Researcher: This site on a DUF4180 domain-containing protein from Anaerolineae mixes greasy helical side chains with charges of both signs. How can a nanobody cover the first while accommodating the second?

Target: MSFKVQEAYNNQYIECDATDFIIRNERDILDLVSASSEYGIPNILIYEANFSPEFFDLKTTLAGALFQKFANYHLRGAAVISLGNITSQRFKELILESNKGNLFRFFEDKTAAEKWLAQG

Starting nanobody: EVQLVESGGGVVQPGGSLRLSCVASRIIVSERIMAWYRQTPGNQRDWLATIMRSGNIDYADSVKGRFTVSRDNAKNTVYLQMNSLRPEDTALYYCRDQLSGYWGQGTLVTVSS

Structure prediction before any mutation:
Amino acid sequence: MSFKVQEAYNNQYIECDATDFIIRNERDILDLVSASSEYGIPNILIYEANFSPEFFDLKTTLAGALFQKFANYHLRGAAVISLGNITSQRFKELILESNKGNLFRFFEDKTAAEKWLAQG
Amino acid sequence: EVQLVESGGGVVQPGGSLRLSCVASRIIVSERIMAWYRQTPGNQRDWLATIMRSGNIDYADSVKGRFTVSRDNAKNTVYLQMNSLRPEDTALYYCRDQLSGYWGQGTLVTVSS
């Protein structure tokens, strides 16, 4: 089961299963859009294990494709990752800029991610 | 939504130079991570360079030393200066805002004798 509806802080969100769903390309991103549409829930929680290594490489365009789809379909996303595992300094800079906005943010703590999703 | 308009493409002989422009609206380029890519028919877009918010610039090995990225914040514009052009540089050139994922429509560069 790739997606599960969860509730925290009076907010419903879609949780990606850490073992059954991997974002490798734009088609996989569209599966997130489809899940949001199916459940009627715009808030999505994604774990580090759900990302292919290519996501964390700015050159591959995959992160931008995710952000573009989330913006186009009015979704909000939170990723729970270990910043210590990110070797690309350039990708860490993208994270800082993304975390200033209201579209998609990166957290090390799941509770912080859930609280942020609930604010939207 | 983000709008990016590339210009400055054209036909040039090998060894020549061109300067491409990417004019942005609805974002401020100095506050964004901007990149240049190029694409030949039937292939994926190849990364060329990224200019970070700090002004730090990374280049692909294939263009390092020949291409230079700069920006003019007063004009909200990112430039790609291309020197020592080769036939293999023939492509459609795109700029991108990495944070939004939006692309421009591209400008064609043809290098031929």
């Amino acid at each position: 089961m790739s997606f599960k509806v969860q509730e925290a802080y009076n907010n419903q969100y879609i949780e990606c299963d850490a073992t059954d769903f991997i974002i490798r390309n734009e088609r996989d991103i569209l599966d997130l859009v489809s899940a949001s549409s199916e459940y009627g829930i715009p808030n999505i929680l994604i774990y580090e294990a759900n990302f292919s290594p290519e996501f964390f490489d700015l050159k591959t365009t995959l992160a931008g494709a995710l952000f573009q789809k989330f913006a186009n379909y009015h979704l909000r996303g939170a990723a729970v990752i270990s910043l210590g595992n990110i070797t690309s300094q350039r990708f860490k800079e993208l994270i800082l800029e993304s975390n200033k906005g209201n579209l998609f943010r990166f957290f090390e703590d799941k509770t912080a991610a859930e609280k942020w999703l609930a604010q939207g | 939504e983000v709008q990016l308009v590339e210009s400055g493409g054209g036909v040039v002989q090998p060894g020549g130079s061109l300067r491409l422009s990417c004019v942005a609206s609805r974002i401020i380029v100095s506050e964004r991570i901007m990149a240049w890519y190029r694409q030949t028919p039937g292939n994926q877009r190849d990364w060329l360079a990224t200019i970070m918010r700090s002004g730090n610039i990374d280049y692909a090995d294939s263009v390092k030393g020949r291409f230079t990225v700069s920006r003019d914040n007063a004009k909200n514009t990112v430039y790609l200066q291309m020197n020592s052009l080769r036939p293999e540089d023939t492509a459609l050139y795109y700029c991108r805002d990495q944070l939004s994922g939006y692309w421009g429509q591209g400008t064609l560069v043809t290098v031929s004798s």

Modeller: Every structure and outcome here is a computed prediction, not a measurement. Numbering is sequential along each chain, with no antibody scheme. Mutations are always in the binder, and the residues they touch are the target's. Each variant is built on, and compared with, the best design so far, the incumbent.

Researcher: Binder M52 in CDR2 rests on target R90 and E93, and L99 in CDR3 on L94, E97 and S98. M52->R with L99->H would impair recognition. True?

Modeller: True, predicted recognition is far worse, with no reliable pose. Arginine may repel R90, and histidine may cover L94 poorly.

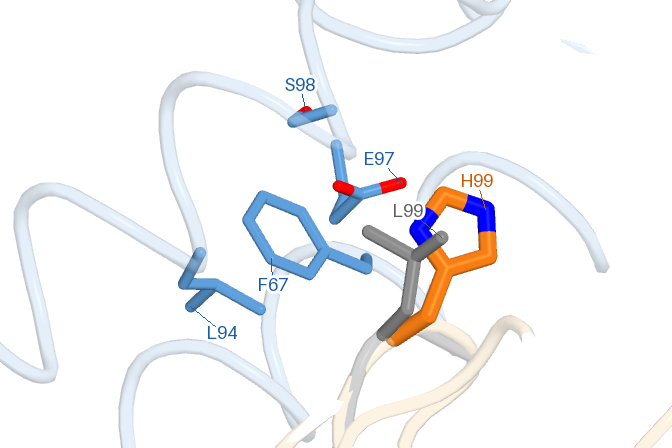
L99->H overlaid on the earlier pose near target F67, L94, E97 and S98, with the old side chain gray, the new orange and target residues blue. In every panel, a dashed line is a polar contact in that particular model; only those that persist from model to model count as bonds in the text.

Researcher: In CDR2, S54 has no steady contact and N56 grazes R90. Does S54->K with N56->D help or hurt?

Modeller: It helps in the model, and both carry forward. D56 forms a salt bridge with R90, while K54 finds no lasting partner. The charge pair is the likelier cause, though neither mutation appears alone.

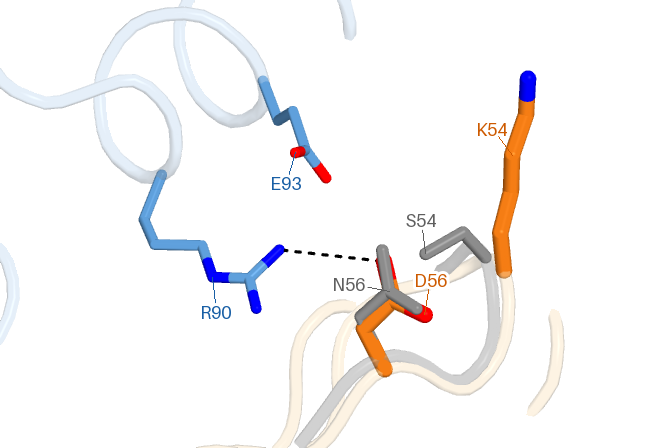
N56->D and S54->K with target R90 and E93.

Researcher: D56 now holds that bridge, and CDR3's G101 brushes G64 and Q68. Is D56->E with G101->Y a stronger or weaker candidate?

Modeller: Much weaker, it seems; no dependable pose emerges. Glutamate keeps the charge but reaches further, and tyrosine may crowd the helix.

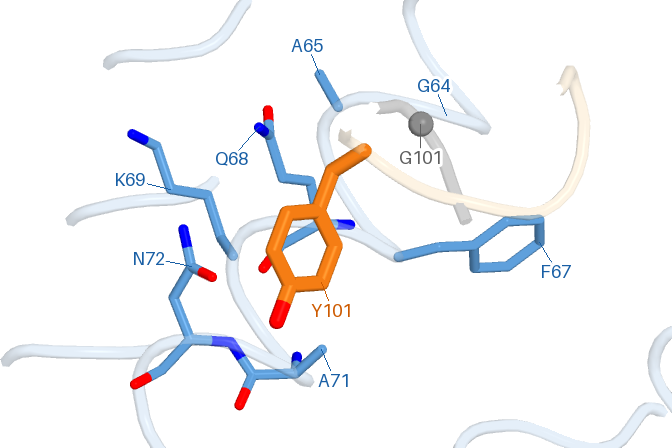
G101->Y overlaid on the earlier pose near target G64, F67 and Q68.

Researcher: Do L99->Y and G101->H, replacing the leucine on L94 and the glycine by Q68, tighten or loosen the complex?

Modeller: They loosen the modelled complex greatly, leaving its arrangement uncertain. Two added rings may not fit between CDR3 and the target.

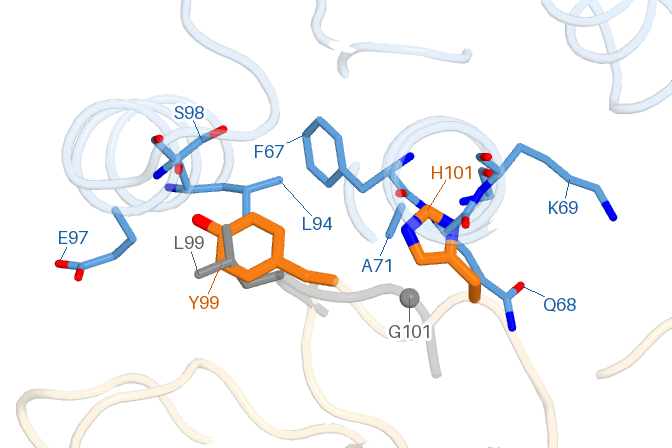
L99->Y and G101->H overlaid on the earlier pose near target F67, Q68 and L94.

Researcher: Would M52->F with D56->P, changing two neighbours of target R90, bind less well than the incumbent?

Modeller: Yes, far less well, by prediction. F52 adds contact with target L58, but P56 loses the salt bridge. Binder Y37 also loses its hydrogen bond to the K59 backbone, and L99 leaves L94. Proline may distort the loop besides removing its charge.

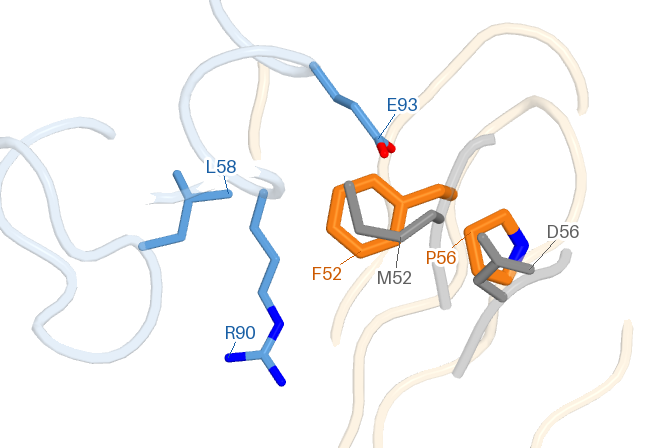
M52->F and D56->P with target L58, R90 and E93.

Researcher: CDR1's I33 sits on L94, and CDR2's D58 pairs with R90. Predict the consequence of I33->S with D58->W.

Modeller: Probably much weaker engagement, with no credible pose. Losing either the hydrophobic cover or the charge pair could explain it.

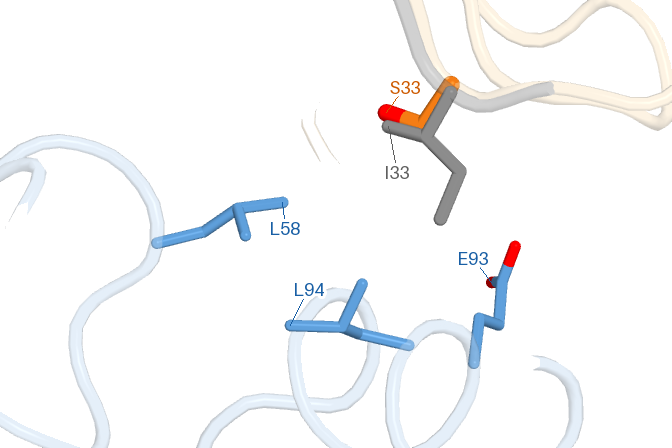
I33->S overlaid on the earlier pose near target L58, E93 and L94.

Researcher: CDR3's Y102 lies against Q68 and hydrogen-bonds to N72. Y102->K, with D58->E at the R90 bridge, would impair recognition. True?

Modeller: True, severely so in the model, which finds no convincing pose. The bridge may need aspartate's shorter reach, or lysine may be unwelcome.

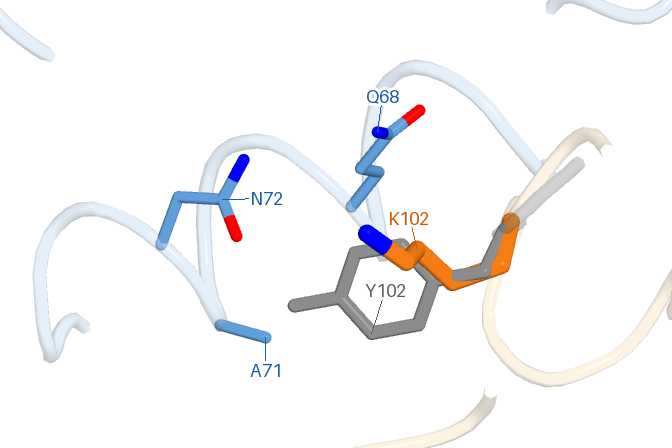
Y102->K with target Q68, A71 and N72.

Researcher: CDR3's S100 skims G64, F67 and Q68. Does S100->Y help or hurt, with Y102->R replacing the ring on Q68?

Modeller: It hurts the prediction badly, and the pose is unresolved. Bulk at 100 or positive charge at 102 could be responsible.

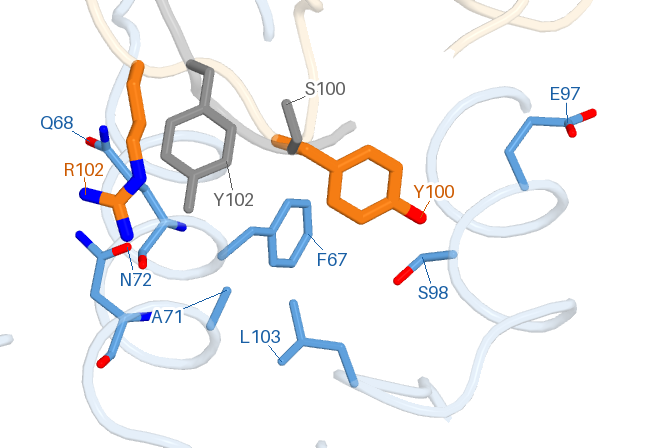
S100->Y and Y102->R overlaid on the earlier pose near target F67, Q68 and N72.

Researcher: Take M52->F, over R90 and E93, with Y102->A, beside Q68 and N72. A stronger or weaker candidate?

Modeller: Stronger, it seems, and both join the incumbent. F52 keeps methionine's contacts and reaches target L58, plausibly covering more hydrophobic surface. A102 only grazes Q68, so tyrosine's contacts look dispensable. The earlier F52 variant's loss now points toward its proline, though the credit here cannot be split.

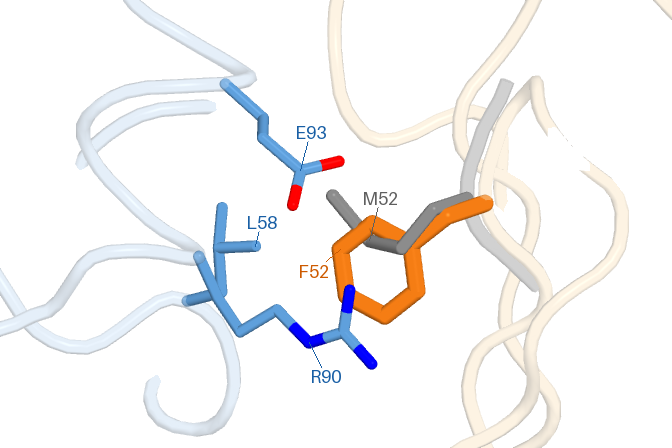
M52->F with target L58, R90 and E93.

Researcher: I33 now touches E93 and L94. CDR2's R53 forms a salt bridge with E97 but sits near target K100. Do I33->L and R53->K tighten or loosen the complex?

Modeller: They loosen the modelled complex greatly, and the binder shifts. L33 lands on target Y73, K53 has no steady partner, and L99 leaves F67, which it touches in the incumbent. Side-chain shape may matter even when the chemistry is preserved.

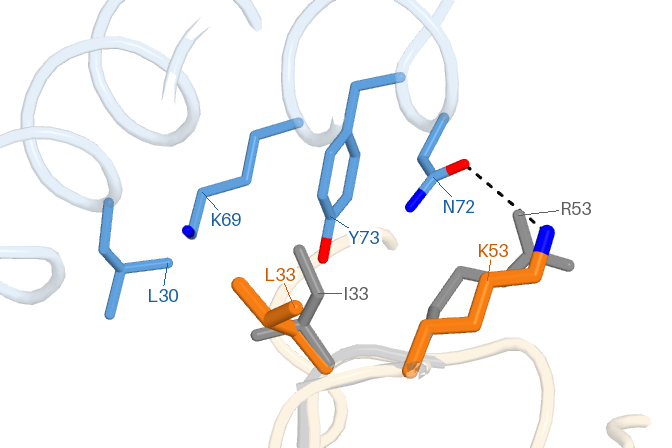
I33->L and R53->K near target L30, K69, N72 and Y73, with the old binder overlaid on the new pose.

Researcher: F52 covers target L58, R90 and E93, and binder D58 pairs with R90. Would F52->P with D58->L bind less well?

Modeller: Yes, predicted binding is far poorer, without a trustworthy pose. R90 presumably loses both a covering ring and a countercharge.

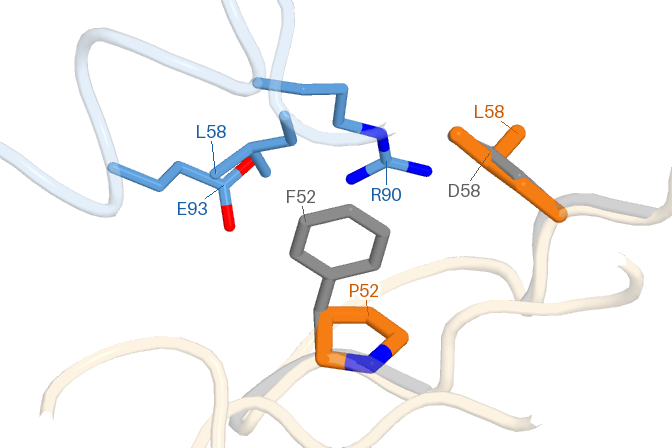
F52->P and D58->L overlaid on the earlier pose near target L58, R90 and E93.

Researcher: L99 spans F67, L94, E97 and S98, while G101 brushes G64 and Q68. Predict the consequence of L99->N with G101->N.

Modeller: Probably much weaker engagement; the model settles on no placement. An amide likely suits F67 and L94 poorly, and asparagine at 101 needs more room.

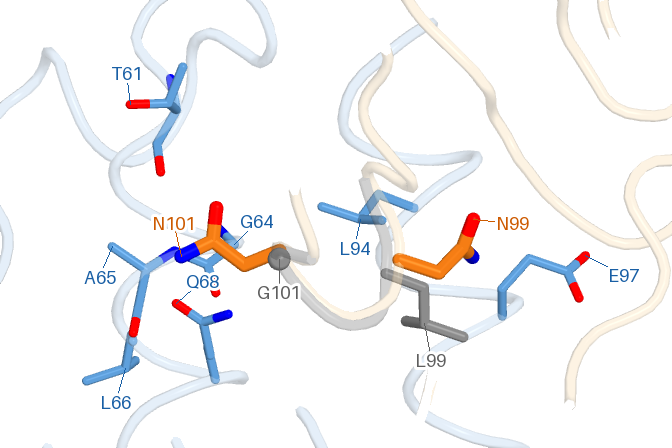
L99->N and G101->N overlaid on the earlier pose near target G64, Q68 and L94.

Researcher: CDR1's E31 just reaches E97. E31->S, with L99->Q over F67 and L94, would impair recognition. True?

Modeller: True, predicted recognition falls sharply, with no firm pose. Since E31 makes so little contact, losing leucine is the likelier cause.

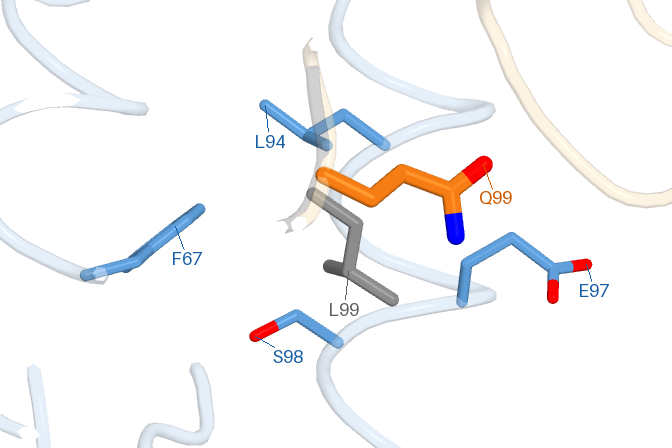
L99->Q with target F67, L94, E97 and S98.

Researcher: Does I33->F, at E93 and L94, help or hurt alongside G101->L, by G64 and Q68?

Modeller: It hurts greatly in the model, and no pose is reliable. Both add bulk, perhaps more than the helices leave space for.

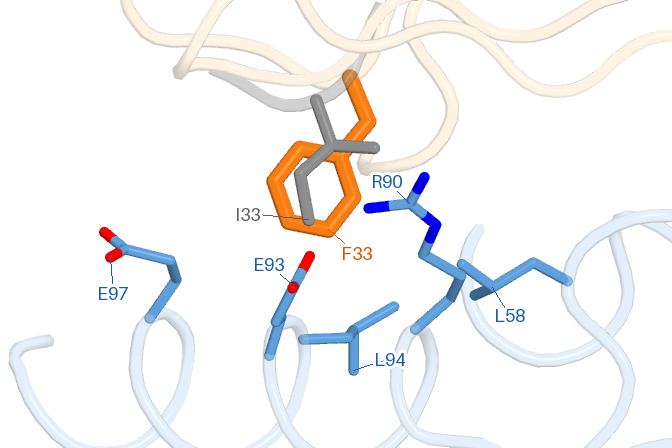
I33->F with target L58, E93, L94 and E97.

Researcher: R53->L replaces E97's charged partner, and L99->P the leucine on F67 and L94. A stronger or weaker candidate?

Modeller: Much weaker, it seems. L53 only skims E97 and K100, P99 retains just E97, and binder Y37 loses its bond to K59. Uncovering the hydrophobic patch probably costs more than a new backbone hydrogen bond from binder S100 to Q68 repays.

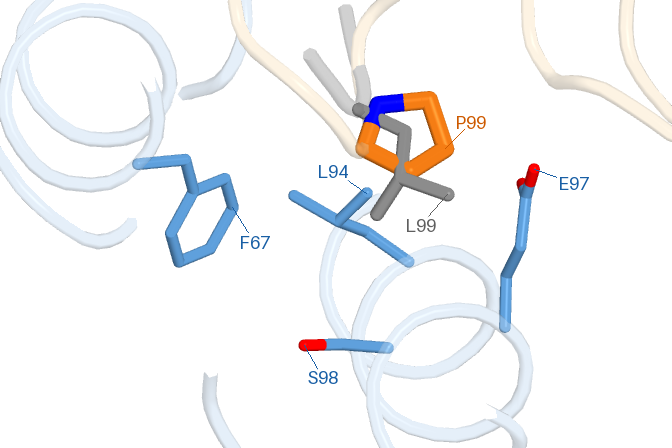
L99->P with target F67, L94, E97 and S98.

Researcher: CDR3's R96 leans on T61 and hydrogen-bonds to its backbone. Does R96->S, with G101->S next to G64, tighten or loosen the complex?

Modeller: It loosens the modelled complex greatly. S101 presses on G64, S96 makes no lasting contact, and binder Y37 loses its bond to the target's L58 backbone. Serine may be too short at 96, or already too large at 101.

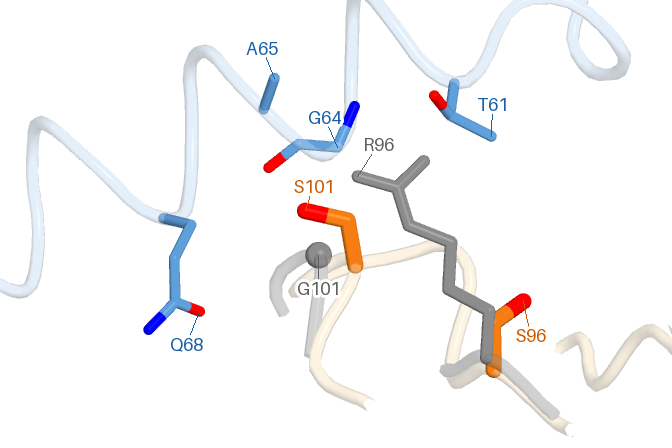
G101->S and R96->S with target T61, G64, A65 and Q68.

Researcher: F52 touches target L58, R90 and E93, and R53 pairs with E97. Would F52->Y with R53->S bind less well than the incumbent?

Modeller: Yes, less well by prediction, though the drop is milder than the other losses. Y52 keeps only R90, and S53 has no steady contact. Reduced coverage at either position could account for it.

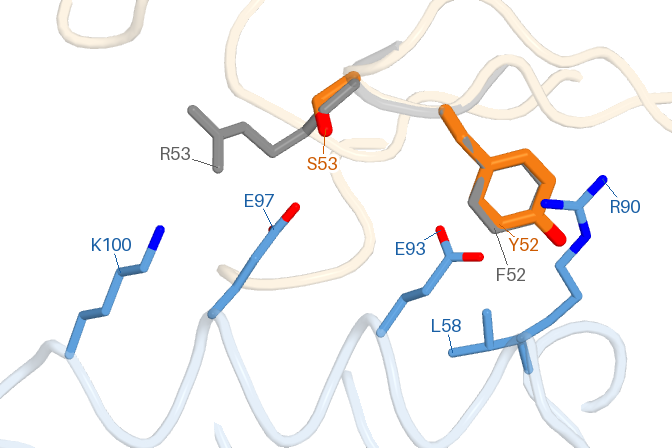
F52->Y and R53->S with target L58, R90, E93 and E97.

Researcher: Predict the consequence of R53->L with R96->H, replacing the arginines on E97 and T61.

Modeller: Probably stronger engagement, so both are kept. L53 rests against E97, H96 against T61, and binder Q98 gains contact with target L58, though F52 leaves E93. Neither the salt bridge nor the hydrogen bond of those arginines appears essential. Removing positive charge near target K100 may help, but the contacts don't settle why. The earlier L53 variant's loss now points toward P99.

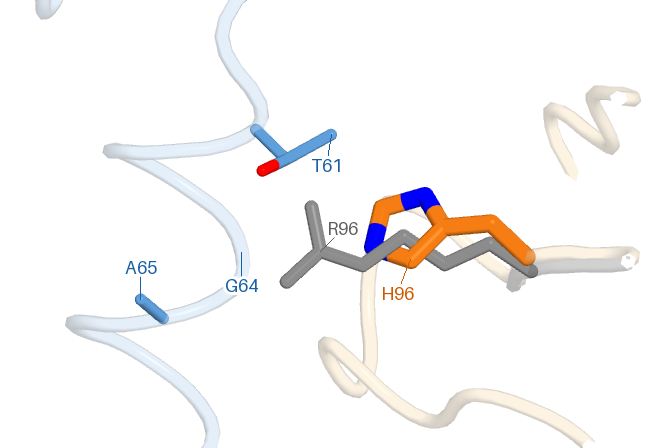
R96->H with target T61, G64 and A65.

Researcher: Which design comes out best overall?

Modeller: That one, carrying M52->F, R53->L, S54->K, N56->D, R96->H and Y102->A. It is predicted to bind far better than the start, with a confidently modelled interface.

Final nanobody: EVQLVESGGGVVQPGGSLRLSCVASRIIVSERIMAWYRQTPGNQRDWLATIFLKGDIDYADSVKGRFTVSRDNAKNTVYLQMNSLRPEDTALYYCHDQLSGAWGQGTLVTVSS

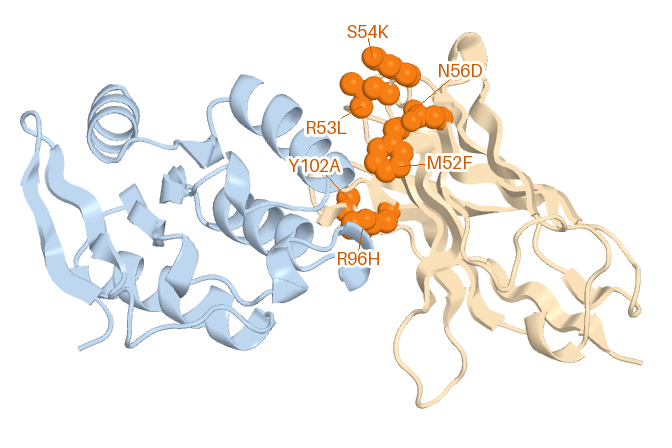
The whole final complex, target pale blue and binder pale orange, with side chains that differ from the start as orange spheres.

Researcher: What does this target want from a binder?

Modeller: The predictions favor closely fitted hydrophobic side chains: binder L99 over target F67 and L94, I33 on L94, and F52 on target L58 and R90. They favor aspartates at binder 56 and 58 to pair with R90. Binder framework residues Y37, W47 and W103 hold the stretch from K59 to T61, though they were never varied. Leucine at 53 and histidine at 96 can cover E97 and T61 without arginine's charge, and alanine suffices at 102.

The predictions disfavor any side chain tried at G101, whose backbone finally hydrogen-bonds to Q68. They also disfavor polar residues or proline at 99, reshaping I33, replacing either aspartate, and positive charge at 102. Because every mutation came with a partner, these are patterns across variants, and no single mutation's effect is established.